The target is a Uri superfamily endonuclease from Euryarchaeota: MKGIYCLVFQNQAATLGVGTLGEVAFREGWHLYVGSAQGPGGLRARVGRHLRLAAVRDRRPRWHVDRLLLSDAFTLMGVVCGVTDEDLECRLATAISGDSVEGFGCSDCTCVSHLFYRPDEPFTEITDAFTSIRLDPQIRKSNMGGCHLNV

The starting binder is a nanobody (VHH): QVQLVESGGGLVQAGGSLRLSCAASGSTFSIGVTGWYRQAPGKQRELVAAIISSGSTDYADSVKGRFTISRGNAKNTVYLQMNSLSVEDTAVYYCAAGKEIFDVPGDDEDDYDYWGQGTQVTVSS

Predicted structure:
Amino acid sequence: MKGIYCLVFQNQAATLGVGTLGEVAFREGWHLYVGSAQGPGGLRARVGRHLRLAAVRDRRPRWHVDRLLLSDAFTLMGVVCGVTDEDLECRLATAISGDSVEGFGCSDCTCVSHLFYRPDEPFTEITDAFTSIRLDPQIRKSNMGGCHLNV
Amino acid sequence: QVQLVESGGGLVQAGGSLRLSCAASGSTFSIGVTGWYRQAPGKQRELVAAIISSGSTDYADSVKGRFTISRGNAKNTVYLQMNSLSVEDTAVYYCAAGKEIFDVPGDDEDDYDYWGQGTQVTVSS
Repeated sequence: MKGIYCLVFQNQAATLGVGTLGEVAFREGWHLYVGSAQGPGGLRARVGRHLRLAAVRDRRPRWHVDRLLLSDAFTLMGVVCGVTDEDLECRLATAISGDSVEGFGCSDCTCVSHLFYRPDEPFTEITDAFTSIRLDPQIRKSNMGGCHLNV
Repeated sequence: QVQLVESGGGLVQAGGSLRLSCAASGSTFSIGVTGWYRQAPGKQRELVAAIISSGSTDYADSVKGRFTISRGNAKNTVYLQMNSLSVEDTAVYYCAAGKEIFDVPGDDEDDYDYWGQGTQVTVSS
């Protein structure tokens, strides 16, 4: 099923090289990344790809978000998904807004970033943002270091 | 929402050339990666060439030196120049595009969000 999703990380302070963004400093706290899954494999394939990379670390980074998924400073704490055939990823990012990593993961819309910082756990804020754009959020929190894929 | 339309396929004699075009239309969007895949009858679909927004490219070993992927001036069109064609190049060619920002061209189909209908290329001996 096609849709959009939000990856939720908890992290220690770190500086990472992020492609054309260069060296990016990350404060201790939480980060949330907005993405889409509009390909043939949908949410299951896209979210599964991220979960596998975080757990198995069997590939070099290709995407901006891979730098976080492969970093020891970042722990993937959960995923929030919403089923839709519409390309709503930028609208979700706009609904979240706030303190962000400028230019991260965004080249395809008017929003400034798809990666946001929060000092505290953001799951409720994320589900509210999904509801505000008329999606039904499905939360999958980490269980023993991973998220379950039944989306 | 986003449509990719391939053109430029057809019948060509071995040793000949073709130029495929991929035009993107629909909602305003930015493309992080564009790839050309091909599928011969009874075979799995394989990456032929990819180009990312930075201009970096990657090619399958079987087409290196013969095929060139490039981006048009308007950035909504990507080309595949195919030279020195052989019968083994006969396939349906698909344009594919992904929205994510890439540092390295991707060869995984899961990296691509949108796919065209395909255009037939037939190389006669």

The site combines positively charged target residues, including Arg46, Arg62 and Arg67, with the rings of Trp63 and His64, the acidic Glu89 and a loop from Gly105 to Cys109. The nanobody meets it mainly through its acid-rich third binding loop, CDR3. Numbering is sequential along each chain, not by an antibody scheme.

All structures and effects here are computed predictions, not measurements. Each variant is compared with the parent sequence, the best design so far. Replaced residues always belong to the binder, and the partners they touch to the target.

What does D113R do, reversing the charge of a CDR3 aspartate that forms a salt bridge with the target's Arg46?

Prediction: Predicted affinity decreases sharply, and no reliable binding geometry emerges. An arginine facing another arginine probably turns attraction into repulsion. The parent sequence keeps Asp113.

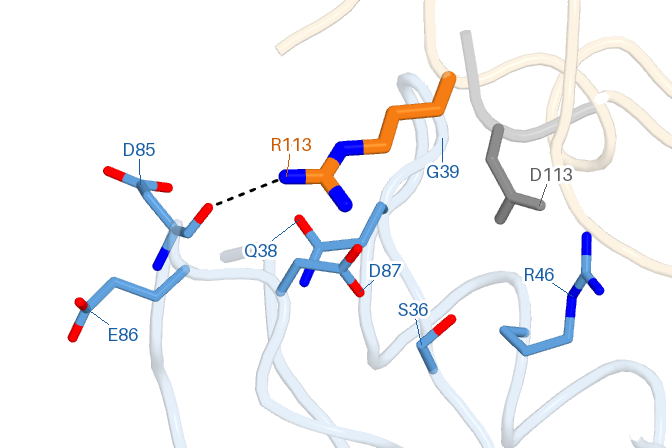
D113R near target Gln38, Gly39 and Arg46, with the old side chain gray, the new one orange and target residues blue. Here and below, any dashes link polar atoms that lie close in one sampled model; the text follows the consensus of the predictions, so the two can differ.

What about S30Y/D103E/D111A/D113T? Ser30, in CDR1, hydrogen-bonds to Ser107, while the three CDR3 aspartates pair with Arg67, Arg62 and Arg46, respectively.

Prediction: The set is predicted to diminish binding greatly and is dropped. The nanobody's placement becomes uncertain. Removing two acids that face arginines is a plausible cause, though no single replacement can be blamed.

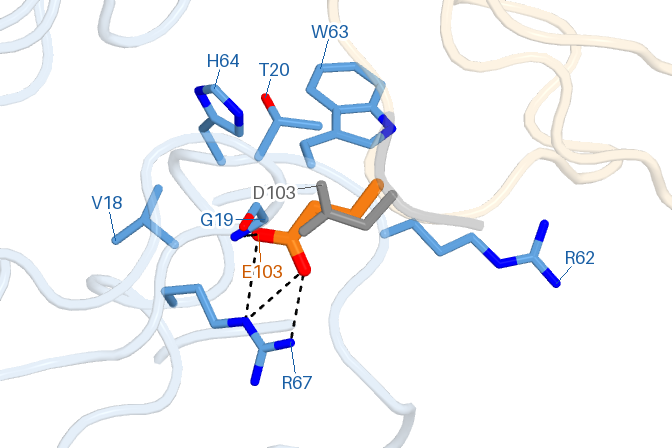
D103E beside target Gly19, Arg62 and Arg67.

How does S30T/D111E/Y114T fare? Ser30 contacts Ser107 and Asp108, Asp111 engages Arg62 and Trp63, and Tyr114 in CDR3 rests against Gln38.

Prediction: Predicted affinity decreases steeply, with no trustworthy complex to inspect, so the parent sequence stands. Two replacements preserve their chemistry, which suggests that altered shape, altered reach or the missing tyrosine ring matters.

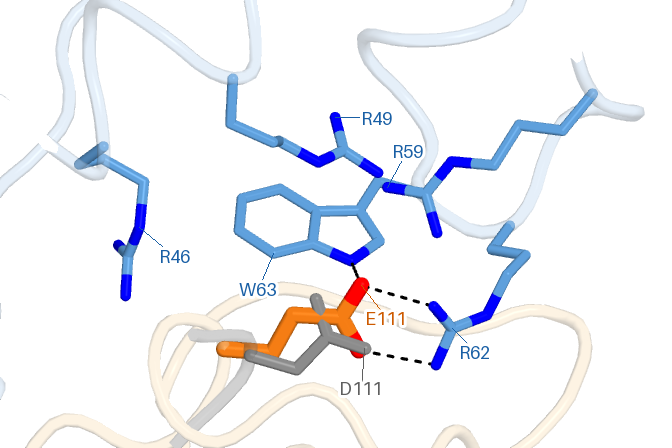
D111E with target Arg46, Arg62 and Trp63.

What happens with D111F alone? The aspartate has a salt bridge to Arg62, and both hydrogen-bonds to and lies against Trp63.

Prediction: This replacement is predicted to boost binding and enters the parent sequence. Phe111 lies against Arg62 and Trp63, and the nanobody shifts. Binder Ile101 now touches the same pair and Phe102 reaches target Gly19, while binder Ser30 and Glu100 lose hydrogen bonds. An aromatic ring suits the flat faces of arginine and tryptophan, which may outweigh the lost polar bonds.

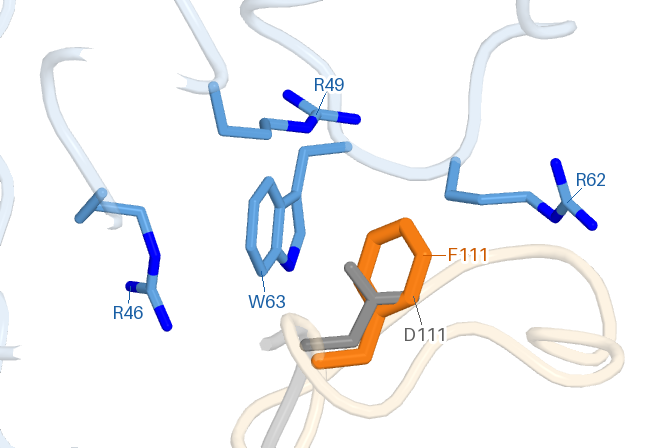
D111F beside target Arg62 and Trp63.

What follows from D103E/V104D/D113L? In the shifted complex, Asp103 pairs with Arg60, the Val104 backbone bonds to Arg62, and Asp113 contacts Gln38 and Arg46.

Prediction: A large decrease in predicted affinity rules this variant out, and its position on the target is unresolved. Leucine cannot keep the Arg46 salt bridge, a likely cost, although the other replacements may contribute.

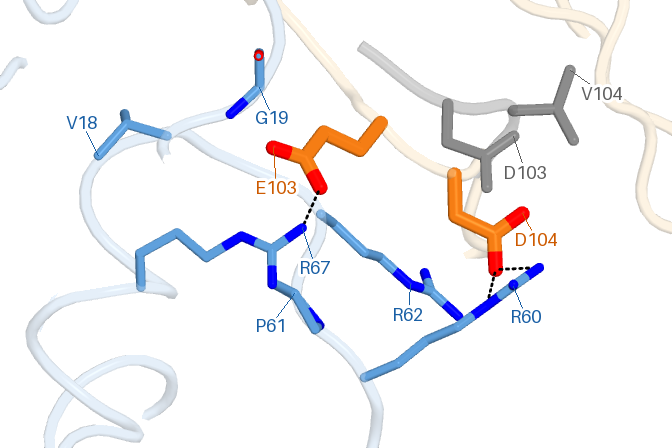
D103E and V104D near target Arg60, Arg62 and Arg67.

How does CDR3 respond to K99R/F102L/D103E? Lys99 bonds to Ser36 and Glu89, Phe102 covers Gly19 and the stretch from Pro61 to His64, and Asp103 pairs with Arg60.

Prediction: The combination is predicted to diminish binding and is set aside. Arg99 keeps the Glu89 bridge and Glu103 pairs with both Arg60 and Arg62, but Leu102 misses Gly19, and binder Val104 loses its backbone bond to Arg62. An added salt bridge may not make up for a looser fit.

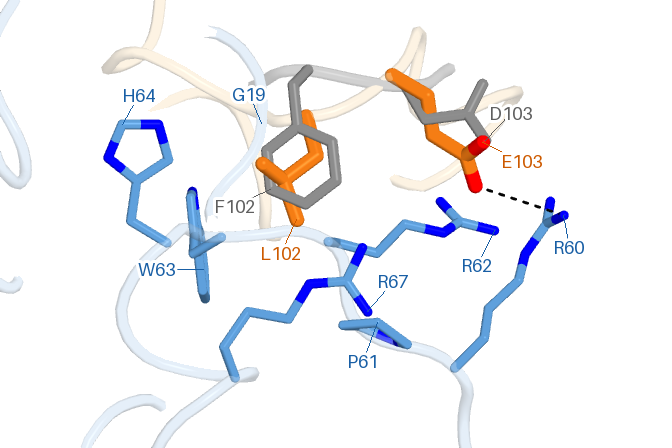
F102L and D103E with target Gly19 and Arg60 through His64.

What comes of I101G/D103L/V104E? Ile101 leans on Arg62 and Trp63, Asp103 has its Arg60 salt bridge, and Val104 reaches Arg62 through its backbone.

Prediction: Predicted affinity increases, and all three replacements are carried forward. Leu103 nestles among target Val18, Pro61 through His64, and Arg67, taking over some contacts from binder Phe102. Backbone hydrogen bonds join Gly101 to His64, and both Leu103 and Glu104 to Arg62, with which Glu104 also forms a salt bridge. Together the changes seem to seat the loop closely, with a nonpolar anchor beside an acid.

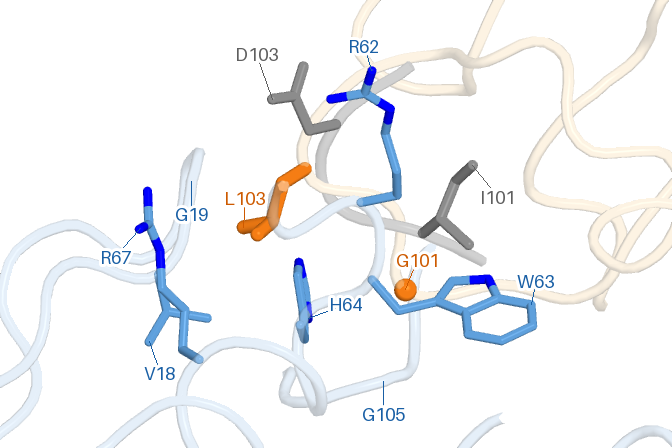
D103L and I101G near target Val18, Arg62 and His64, with the old binder overlaid on the new pose.

What is the effect of K99H/G101W/P105Y/D110S? Lys99 pairs with Glu89, Pro105 grazes Arg62, and the backbones of Gly101 and Asp110 bond to His64 and Arg46, respectively.

Prediction: These replacements are predicted to diminish binding severely and are not kept. No dependable arrangement is found. Tryptophan may crowd the close backbone approach at position 101, but four simultaneous changes leave the cause open.

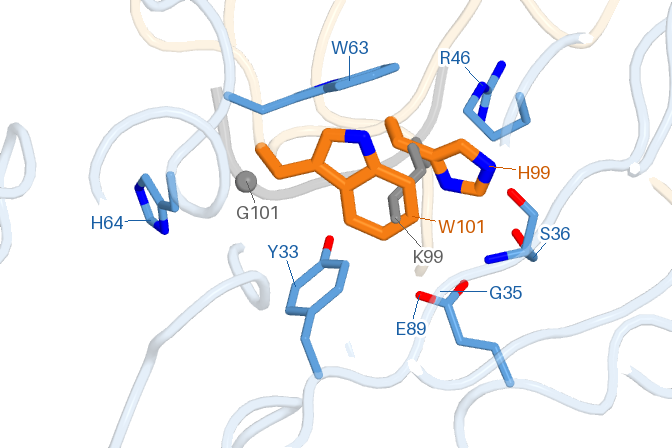
G101W and K99H overlaid on the earlier pose, near target Trp63, His64 and Glu89.

Does F102E matter, putting an acid where a ring rests on the target's Trp63?

Prediction: Predicted affinity decreases, so Phe102 stays. Glu102 still touches Trp63, but a charged, flexible side chain is probably a poorer partner for the broad indole ring, even with arginines nearby.

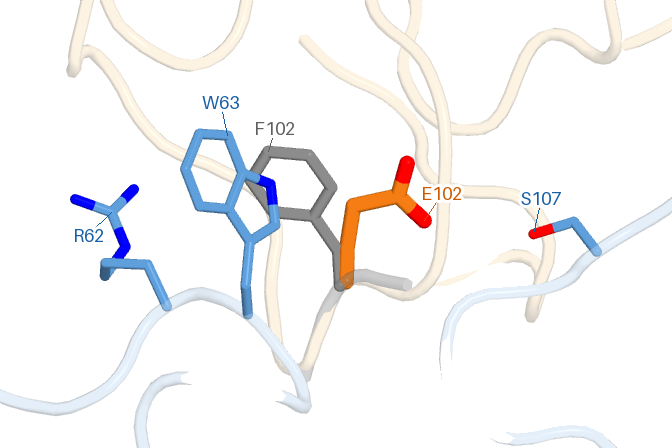
F102E beside target Arg62, Trp63 and Ser107.

Where does G101I/F102Y/E104P lead? Gly101 bonds to the His64 backbone, Phe102 touches Trp63, and Glu104 holds Arg62 through both backbone and side chain.

Prediction: The variant is predicted to diminish binding markedly and is discarded. The nanobody moves, with Ile101 and Tyr102 against Arg62 and Trp63, while binder Leu103 loses Val18 and Pro61. Pro104 only skims Arg62. Proline has neither a backbone NH nor a charge, so lost bonds and a displaced leucine could both contribute.

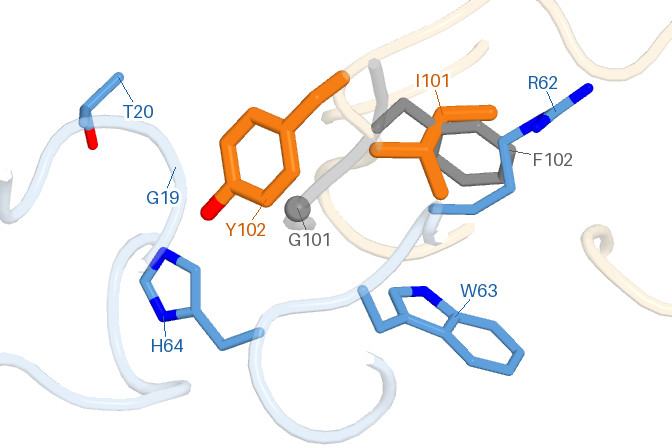
F102Y and G101I near target Gly19, Trp63 and His64, with the old binder overlaid on the new pose.

And G101L by itself, adding a side chain where the binder's backbone meets that of His64?

Prediction: Predicted affinity decreases greatly, and glycine is retained. Leu101 keeps the bond and touches His64 and Gly105 through Ser107, much as Ile101 does in the starting design. However, binder Glu104 loses its backbone bond to Arg62, and Glu100 leaves Cys106 for Tyr33. A side chain can fit here, but apparently disturbs the loop's present seating.

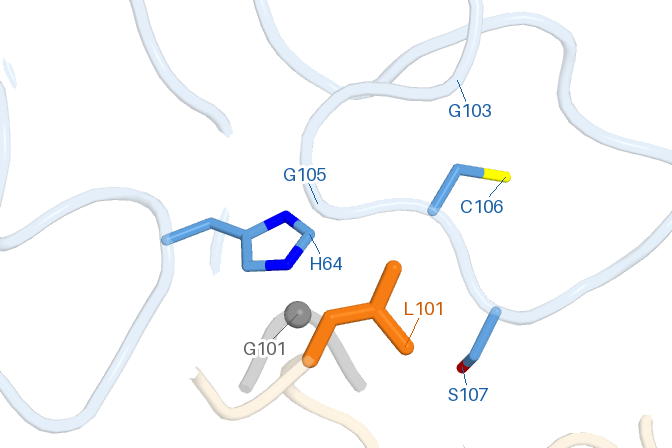
G101L with target His64, Gly105, Cys106 and Ser107.

What does F29R do in CDR1, where phenylalanine lightly brushes Asp108 and Cys109?

Prediction: It is predicted to diminish binding and is left behind. Arg29 makes only glancing contact with Cys109 and no salt bridge with Asp108, so the ring seems to be given up for nothing in return.

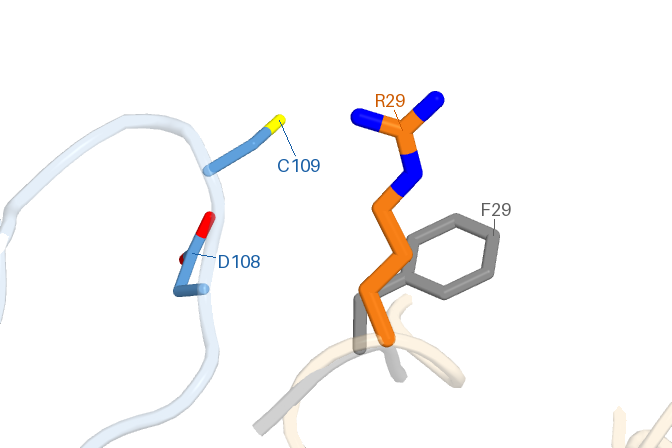
F29R near target Asp108 and Cys109.

How about E100S, which shortens and neutralizes a CDR3 residue lying against Cys106?

Prediction: Predicted affinity is essentially unchanged, and the parent sequence keeps Glu100. Ser100 touches Cys106 and Ser107, suggesting that the acid adds little in this arrangement.

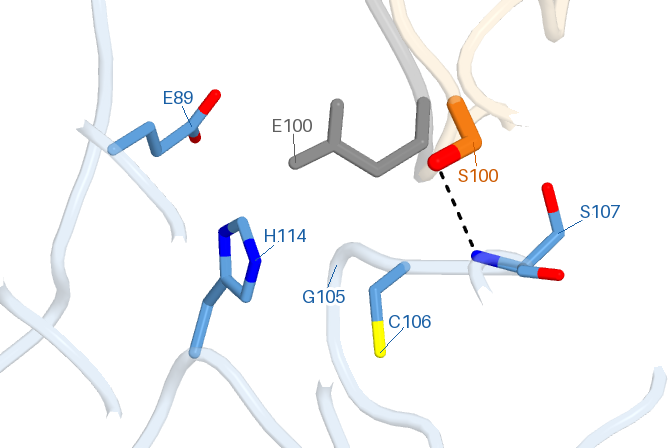
E100S beside target Glu89, Cys106 and Ser107.

What results from T28I/K99Y/F102Y/G106D? Thr28 in CDR1 has no stable partner, Lys99 pairs with Glu89, Phe102 lies on Trp63, and Gly106 just reaches Arg62.

Prediction: This set is predicted to boost binding strongly and becomes the parent sequence. Asp106 forms a salt bridge with Arg62 and Tyr102 stays on Trp63. Ile28 has no lasting contact, and Tyr99 gives up Glu89, only brushing Gly105 and Cys106. Elsewhere, binder Phe29 gains Cys90, and Glu100 hydrogen-bonds to Tyr33 and the Ser36 backbone. The new charge pair and these indirect adjustments may share the credit.

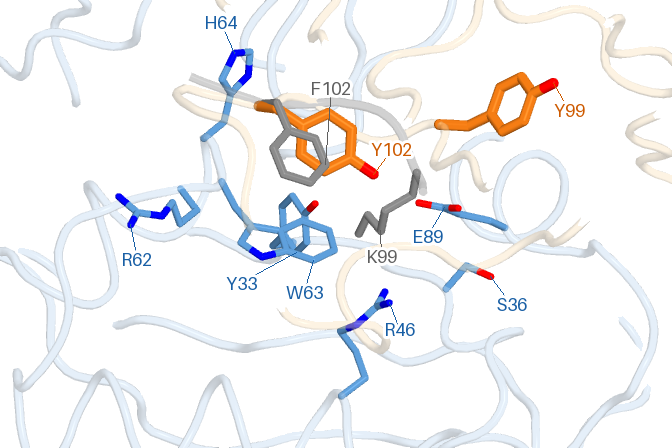
K99Y and F102Y with target Tyr33, Ser36, Trp63 and Glu89.

What happens with G32Q, at a CDR1 glycine in faint contact with Ser107?

Prediction: Predicted affinity decreases sharply, so Gly32 remains. Gln32 presses on Cys106, while binder Glu100 trades its Ser36 bond for a salt bridge with Arg46. Added bulk may nudge CDR3, but the contacts do not explain so large an effect.

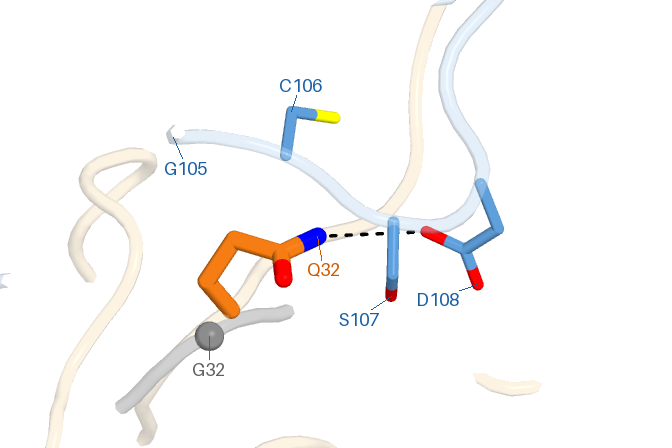
G32Q near target Gly105 through Asp108.

How does F29Y/E100F/L103H/F111V turn out? Phe29 touches Cys90, Cys109 and Val112, and Glu100 bonds to Tyr33 and Ser36. Leu103 sits between Val18 and the Arg62 loop, and Phe111 covers Arg62 and Trp63.

Prediction: The variant is predicted to diminish binding drastically, cannot be placed with confidence, and is dropped. Adding polarity at two nonpolar contacts, removing Glu100's hydrogen bonds and shrinking Phe111 could each be costly.

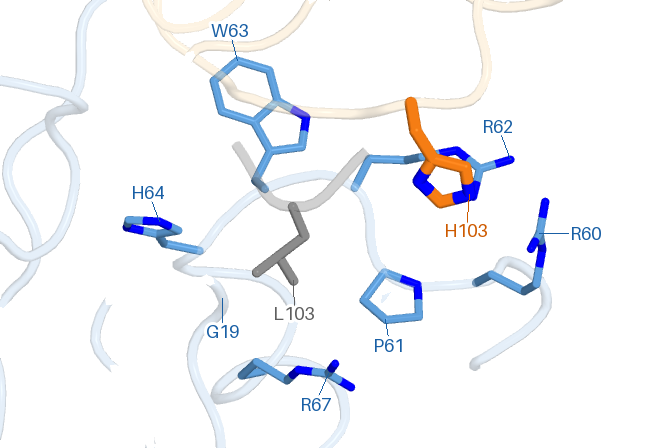
L103H overlaid on the earlier pose, among target Pro61 through His64 and Arg67.

What about I31V/G101R/D110Q? Ile31 in CDR1 grazes Ser107, Gly101 now bonds to the backbones of both His64 and Gly105, and the Asp110 backbone bonds to Arg46.

Prediction: Predicted affinity decreases heavily, leaving no credible docking, and the parent sequence holds. Given the G101L result, arginine at 101 is the likeliest cause, though it is not tested alone.

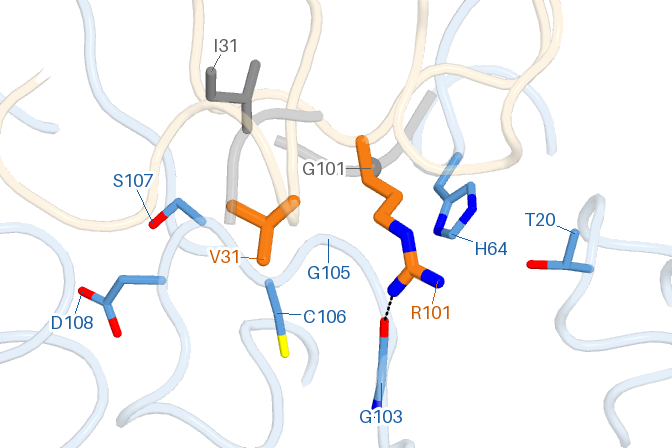
G101R and I31V near target His64, Gly105 and Ser107.

What does S54T/Y102F/L103M/D113E bring? Ser54 in CDR2 skims Thr20, Tyr102 lies on Trp63, Leu103 fills its niche by Val18, and Asp113 bonds to Arg46 and the backbones of Gln38 and Gly39.

Prediction: Though chemically conservative, the set is predicted to diminish binding greatly and is not adopted. The complex is too uncertain to read, but positions 103 and 113 may depend on exact shape and length.

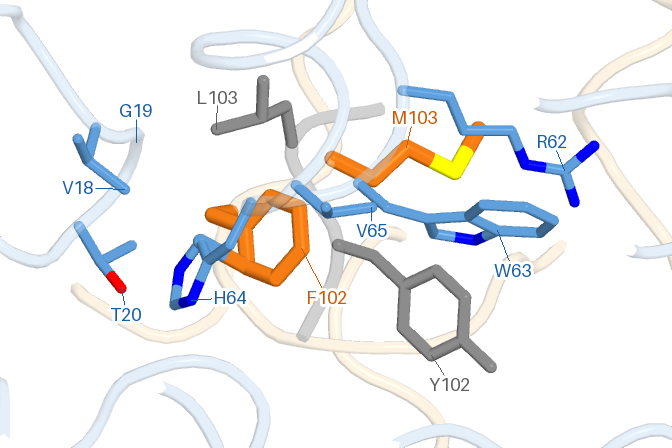
L103M and Y102F beside target Val18, Arg62, Trp63 and His64.

The best design overall carries T28I/K99Y/I101G/F102Y/D103L/V104E/G106D/D111F, with a confidently modelled interface and far higher predicted affinity than the start: QVQLVESGGGLVQAGGSLRLSCAASGSIFSIGVTGWYRQAPGKQRELVAAIISSGSTDYADSVKGRFTISRGNAKNTVYLQMNSLSVEDTAVYYCAAGYEGYLEPDDDEDFYDYWGQGTQVTVSS

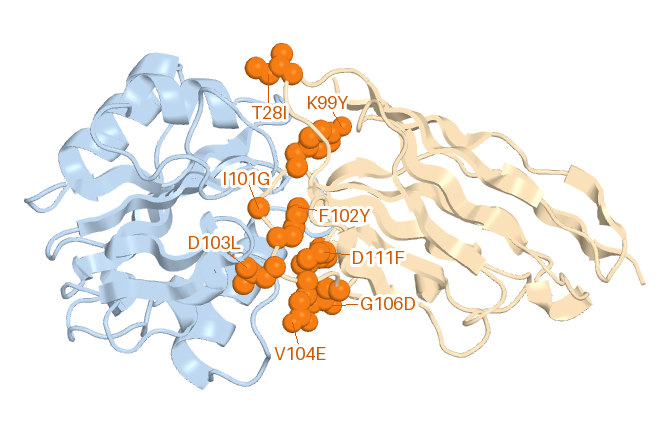
The whole final complex, with the target pale blue, the binder pale orange and side chains that differ from the start as orange spheres.

Against this target, the predictions favor a CDR3 that lies backbone to backbone with Arg62 and His64. On the binder, that means glycine at 101, a nonpolar leucine at 103, and aromatic rings at 102 and 111 against the target's Trp63. Acids surround this core: Glu104 pairs with target Arg60 and Arg62, Asp106 with Arg62, and Asp113 with Arg46. In CDR1, Phe29 adds nonpolar contact with target Cys90, Cys109 and Val112. Single replacements support the choices at 29, 32, 101, 102, 111 and 113, whereas those at 103, 104 and 106 rest on combined changes.

The predictions disfavor bulk at binder positions 32 and 101, arginine at 29 or 113, and an acid at 102. Despite the site's many arginines, they favor negative charge selectively, with rings facing Trp63 and room for the two backbones to meet.